User: The target is a MarR family transcription regulator: MSEQESYYKKKQDPSLKLFVVLTKAQRSVADLVRDDIQRYGLNPTEFGVLELLYHEGEQPLQKIGEKILLASGSITYVVDKLEKKEYLERIPCPNDRRITFASITEKGREFLNDIFPDHWKQIERITGGLTDEEKVQAIELLKKLGKNTEGNQD

The starting design is a 90-residue minibinder: MSILAKRIGDSIFLSLVYEDADGDDDWAVVEVSPDGPRVVAALSDSIESVSAEDLNDDENAGALRVTLRLKDGSTRTELQFGMPQPPFDD

The two are predicted to dock like this:
């Protein structure tokens, strides 16, 4: 059996096809979501940080970096950009100079409140290739898939 | 090229789907650690090298630029922005 024939069989395997299709679908959706976010003057990373603070409250920069998929060293630059826009502020820890908290400002909170309704409508449009029934089925299948991998990662 | 990414410890793991020389889908997993990127799994041997660059310009703050160089001389490049990694809820 040639390596080319083994390759061809693997590429047609349902597990590999699922993996490929999942990856492509996620990217397609993420690109459209990024386009929507950019209309409001933020890149996806900046938006993700601001949204995290909005929902979870103030927290140390290190903890934000752990919760957001960021390249090494990038949290400070992203926080700097959001601080210049006045959407967040740094709060030094009085008892440990190595610790700095980030907190969303009222301006940042108002910004998100103003855009969330239209952003959610855009999510509806972006996912509109599926019917409501198909979305429910997809959610169930994707949760099943994701929970199985969480159990296996140990 | 399409990317799925996950942070595990000090590494970011990238699942990459890209077109091979015939226009068919191919894939690989790249680990980006403090020591740099490396291919840790691949469907084929089509990849010559991989690079990953932290971007800090005004438009791309927090993004990682990932470039595959294939053995046929072509390249595939894509950006991966930071994003929340919430757990699945029941």
């Amino acid at each position: 059996m040639s390596e080319q024939e083994s390759y061809y069989k693997k590429k047609q395997d349902p597990s590999l096809k699922l993996f490929v299709v999942l990856t492509k679908a996620q990217r397609s959706v993420a690109d459209l979501v990024r386009d929507d976010i950019q209309r409001y003057g933020l890149n996806p990373t900046e938006f993700g940080v601001l949204e995290l603070l909005y929902h979870e409250g103030e927290q140390p920069l290190q903890k934000i970096g752990e919760k957001i998929l960021l390249a090494s060293g990038s949290i400070t630059y992203v926080v700097d950009k959001l601080e210049k826009k006045e959407y967040l502020e740094r709060i030094p820890c009085p008892n440990d100079r190595r610790i700095t908290f980030a907190s969303i400002t009222e301006k940042g909170r108002e910004f998100l409140n103003d855009i969330f309704p239209d952003h959610w409508k855009q999510i509806e449009r972006i996912t509109g290739g599926l019917t409501d029934e198909e979305k429910v089925q997809a959610i169930e299948l994707l949760k099943k898939l994701g929970k199985n991998t969480e159990g296996n990662q140990d | 090229m399409s990317i799925l990414a996950k942070r595990i410890g000090d590494s970011i793991f990238l699942s990459l789907v890209y077109e091979d020389a015939d226009g068919d889908d191919d894939w690989a997993v790249v680990e980006v650690s403090p020591d740099g990127p490396r291919v840790v799994a691949a469907l084929s041997d089509s990849i010559e090298s991989v690079s990953a660059e932290d971007l800090n310009d005004d438009e791309n703050a927090g993004a990682l630029r990932v470039t595959l160089r294939l053995k046929d001389g072509s390249t595939r490049t894509e950006l991966q922005f930071g994003m929340p990694q919430p757990p699945f809820d029941d």

Where does it sit?

Expert: Its strands and loops lie against the target's helices around F19 to R34 and N43 to E56, and the loop from I68 to S74. All structures and outcomes here are model predictions, untested by experiment.

User: Taking the starting design as the baseline, would the binder changes S44L+P84D make predicted binding worse or better?

Expert: Neither. In a binder loop, L44 keeps serine's contact with target Y7 and adds E3. In another, D84 still meets target I68 but loses G48, and binder Q85 loses its backbone hydrogen bond to target K67. The gains and losses may cancel.

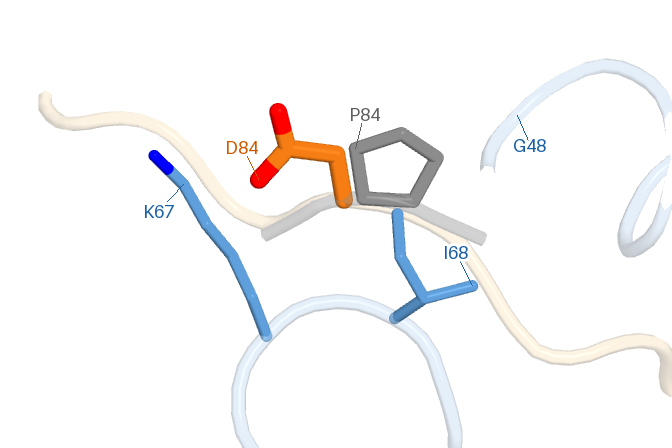
P84D beside target G48, K67 and I68, with the old side chain gray, the new one orange and target residues blue. Dashes in these pictures mark polar contacts in a single prediction; the text goes by what most predictions agree on, which may be fewer bonds.

User: Can you tell me whether I3W+V17T improves or worsens predicted binding?

Expert: It worsens it. On the first strand, W3 trades a backbone hydrogen bond to target R27 for contact with F19. On the second, V17 rests against target V20, T23 and K24, whereas the more polar threonine keeps only T23. Either loss could be responsible.

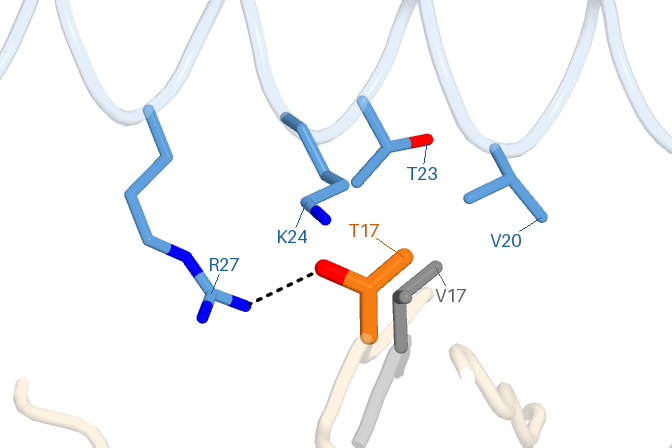
V17T with target V20, T23, K24 and R27.

User: Consider S2D+G62Y. Does it raise, lower or preserve predicted binding?

Expert: It lowers it sharply. D2 stays against target R27 but shifts from T23 to K24. The strand glycine at 62 only grazes the target, while tyrosine presses against its T45, L70, S74, Y77 and V78 and gains a backbone hydrogen bond to T45. Yet binder S15, V17 and E59 all lose contacts, suggesting that the ring pushes the binder out of position.

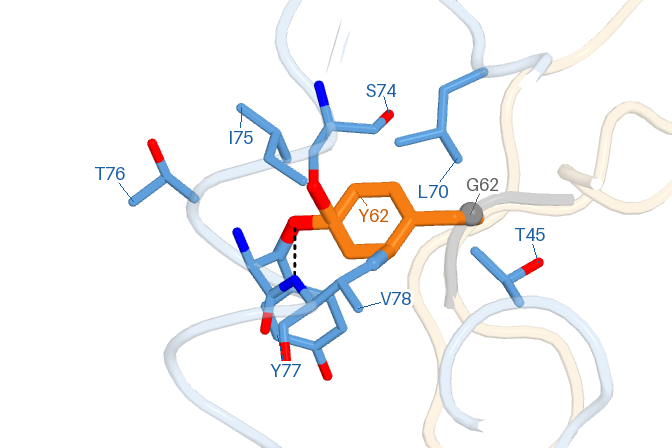
G62Y among target T45, L70, S74, Y77 and V78.

User: Is the F81W+P84F mutant a predicted improvement over the baseline?

Expert: Yes, and it becomes the new baseline. On the last strand, W81 covers target R34, N43 and P44 as phenylalanine does, with a broader ring. In the following loop, F84 keeps target G48, gives up I68 and reaches E51, L52 and E56. Backbone hydrogen bonds rearrange too: binder G62 gains one to target T45, binder M83 switches from target L69 to I68, and binder Q85 loses its bond to K67. More buried aromatic surface plausibly helps, though neither change can be credited alone.

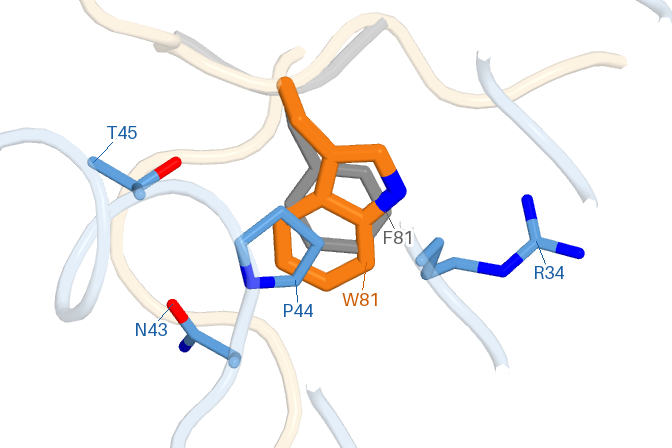
F81W against target R34, N43, P44 and T45.

User: Does L79F+Q80K leave predicted binding unchanged?

Expert: Yes, essentially, so the baseline stays. Neither leucine nor phenylalanine at 79 holds a steady target contact. K80 donates a hydrogen bond to the backbone of target L69, where glutamine has no lasting partner, but this brings no evident benefit.

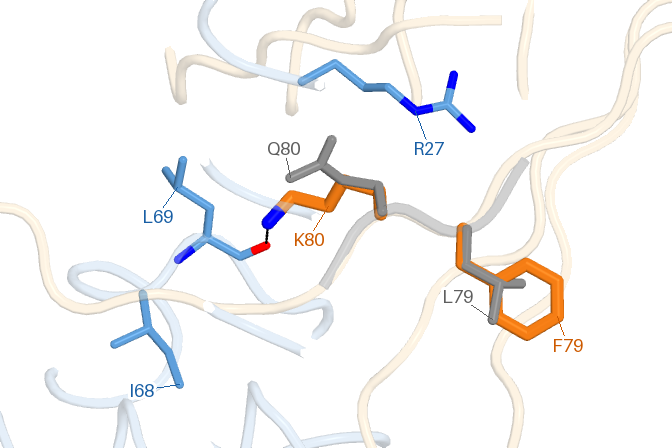
L79F+Q80K near target R27, I68 and L69.

User: Is D54S+D58E predicted to strengthen or weaken binding?

Expert: Neither. Aspartate and serine at strand position 54 both merely skim target A71 and S74. Loop residue 58 hydrogen-bonds to target K81 through its backbone, which glutamate can do just as well.

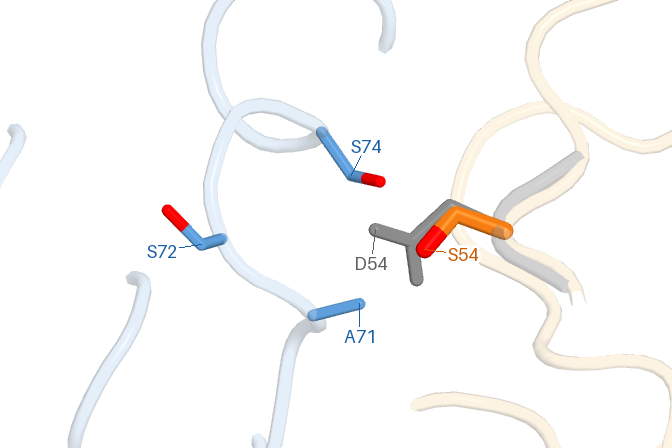
D54S near target A71, S72 and S74.

User: Hypothetically, would D24S+D54A make this binder worse or better?

Expert: Neither, by prediction. S24 gives up aspartate's salt bridge with target K11, and A54 remains at the fringe of target A71 and S74. The bridge looks dispensable, perhaps because water competes for such charges.

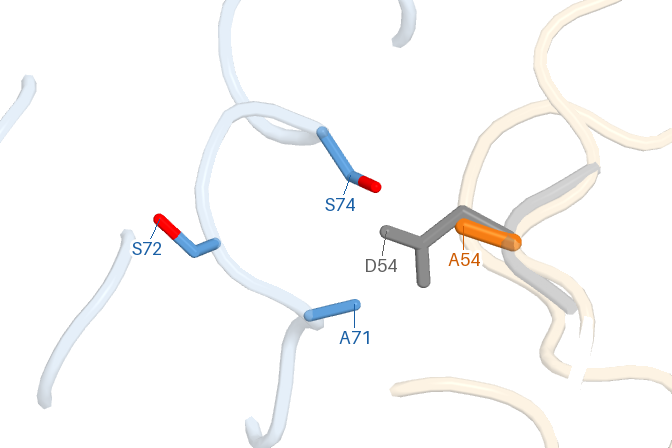
D54A near target A71, S72 and S74.

User: Does I3A+A63T improve or worsen modelled binding?

Expert: It worsens it. Both strand positions have only glancing contacts before and after, 3 near target T23 and Q26, and 63 near target T45. Binder W81 loses target N43 and gains A30, but the contacts offer no clear explanation.

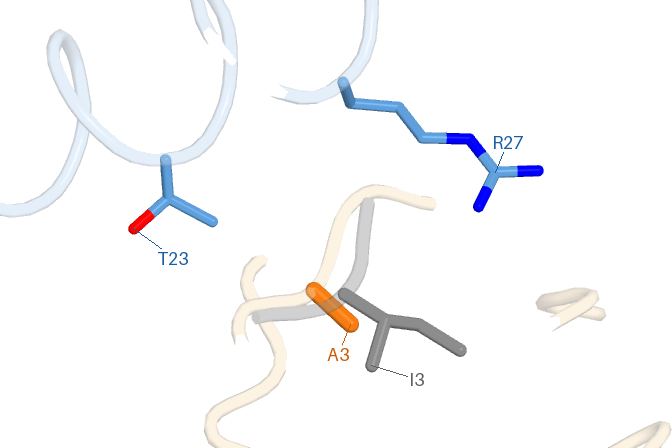
I3A near target T23 and R27.

User: Consider G82W+M83W. Is predicted binding raised, lowered or preserved?

Expert: Lowered. W82 lies against target I68, L69 and L70, and W83 against target V33, I37 and P44. However, the loop loses the backbone hydrogen bonds from G82 to target T45 and from M83 to target I68. The new hydrophobic contacts apparently cannot replace that close backbone fit.

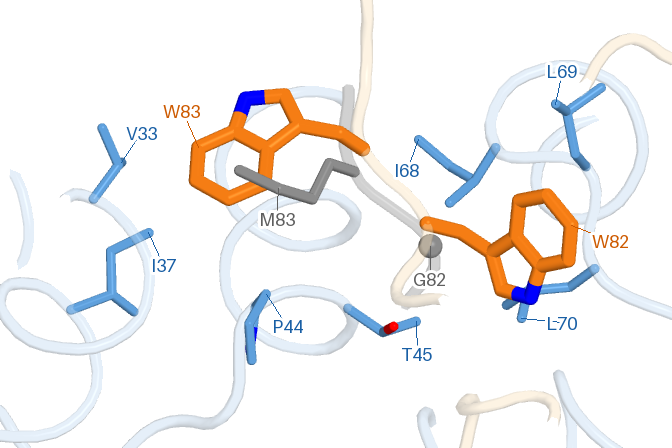
G82W+M83W with target V33, I37, P44, T45 and I68 to L70.

User: Is E59R+E78S expected to be an improvement over the baseline?

Expert: No, it's on par. Loop residue 59 keeps its backbone hydrogen bond to target N43 despite the charge reversal. On the last strand, E78 forms a salt bridge with target R27 but sits near the like-charged D31. Serine removes both attraction and repulsion, which may offset each other.

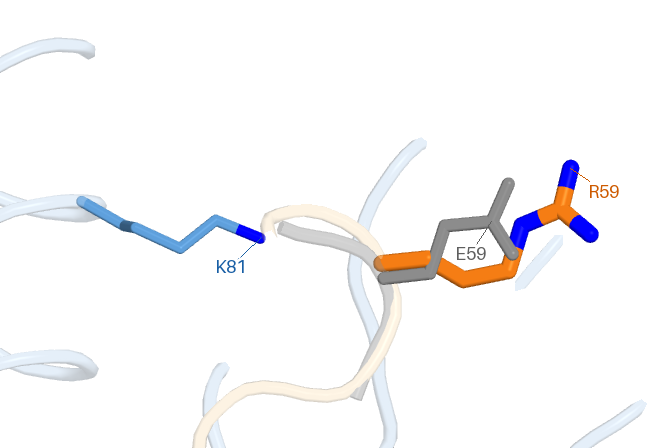
E59R near target K81.

User: Does S2A+D54E leave modelled binding unchanged?

Expert: Yes, about the same. A2 keeps serine's contacts with target T23 and R27, so the hydroxyl seems unnecessary. The longer E54 reaches target A71 and hydrogen-bonds to S74, without a discernible gain.

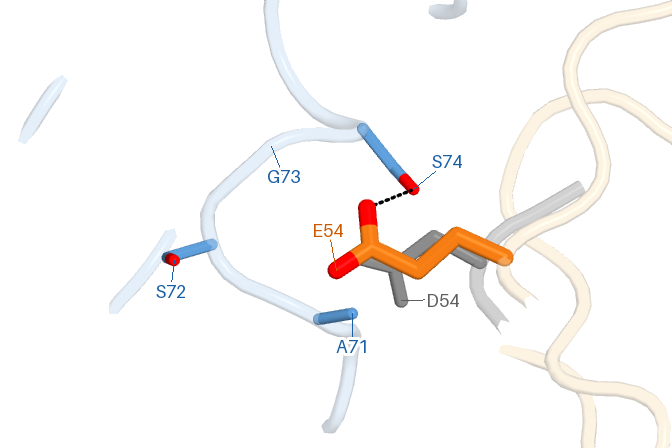
D54E beside target A71, S72, G73 and S74.

User: Is G62L+M83Y predicted to strengthen or weaken binding?

Expert: To weaken it. L62 touches target T45 and V78 but loses glycine's backbone hydrogen bond to T45. Y83 meets target P44 but loses the backbone bond to I68. Together with the G62Y mutant, this suggests little room at 62, although both mutants carry a second change.

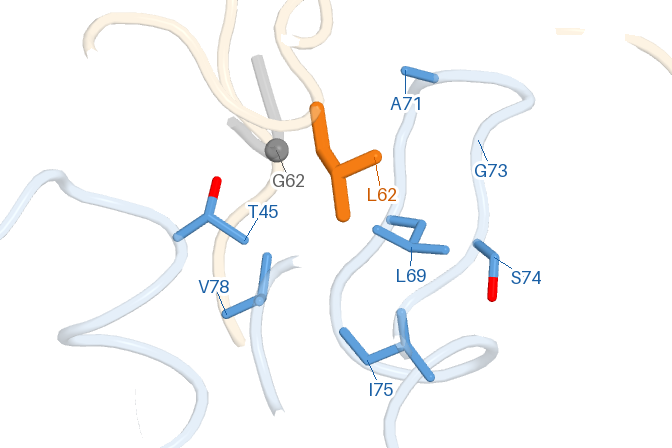
G62L among target T45, L69, S74 and V78.

User: Would W81Q+G82F make predicted binding worse or better?

Expert: Much worse. Q81 retains target P44 but lets go of R34 and N43. F82 settles against target I68 and L69, while the backbone hydrogen bonds from binder positions 62 and 82 to target T45, and from 83 to target I68, disappear. Losing the broad ring and crowding its neighbor probably both hurt.

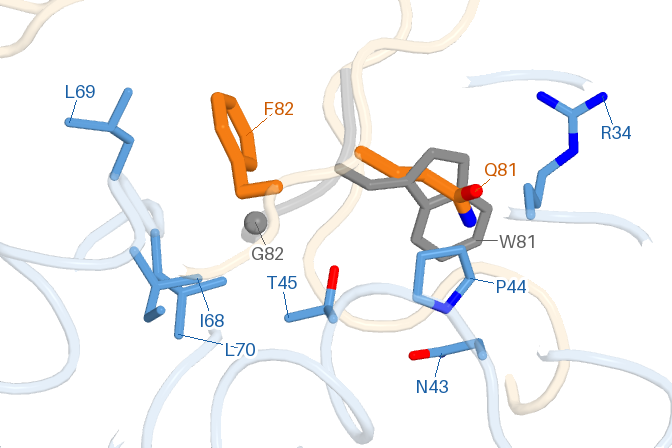
W81Q+G82F with target R34, N43, P44, T45 and I68 to L70.

User: Can you tell me whether W81H+Q85K improves or worsens predicted binding?

Expert: It worsens it. H81 also keeps only target P44, and binder G62 loses its bond to target T45. Loop position 85 just brushes target K67 and L69 with either side chain, so the smaller, more polar ring at 81 is the likelier cause.

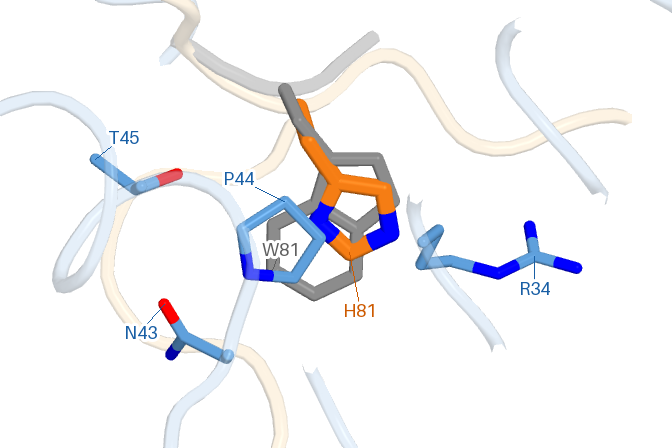
W81H beside target R34, N43, P44 and T45.

User: Consider W27I+E78R. Does it raise, lower or preserve predicted binding?

Expert: It raises it, and both changes are carried forward. On the third strand, I27 keeps tryptophan's contact with target F19 and adds V20. Nearby, binder V17 gains target F19 and binder L4 gains target L22, suggesting a snugger hydrophobic fit. R78 replaces the salt bridge to target R27 with one to D31, and lies along R27 despite the positive charges of R27 and R34. Either change could account for the gain.

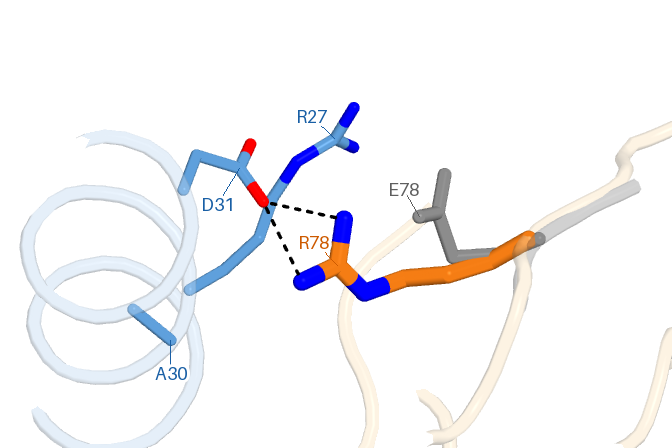
E78R with target R27, A30 and D31.

User: Which design is best overall?

Expert: The one carrying W27I+E78R+F81W+P84F, predicted to bind far better than the start, with a confidently modelled interface: MSILAKRIGDSIFLSLVYEDADGDDDIAVVEVSPDGPRVVAALSDSIESVSAEDLNDDENAGALRVTLRLKDGSTRTRLQWGMFQPPFDD

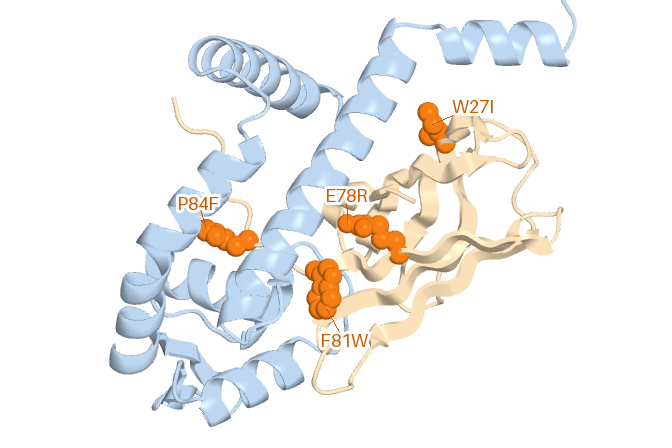
The final complex, with the target pale blue, the binder pale orange and side chains that differ from the start as orange spheres.

User: So what does this target want from a binder?

Expert: The predictions favor large aromatics at binder positions 81 and 84: tryptophan across target R34, N43 and P44, and phenylalanine against the helix bearing G48 and L52. They favor glycine at 62 and 82, where the backbone hydrogen-bonds to target T45, with methionine retained at 83. The target's F19 and V20 patch appears to suit compact hydrophobic residues, such as binder V17 and I27. Arginine at 78, paired with target D31, belongs to the best combination, and isoleucine at 3 is worth keeping, as both mutants replacing it fare worse.

Binder positions 24, 54, 58 and 59 look tolerant of the changes tried. The predictions argue against bulky side chains at 62 or 82, aromatics at 83 and smaller polar residues at 81, especially where new contacts come at the cost of backbone hydrogen bonds.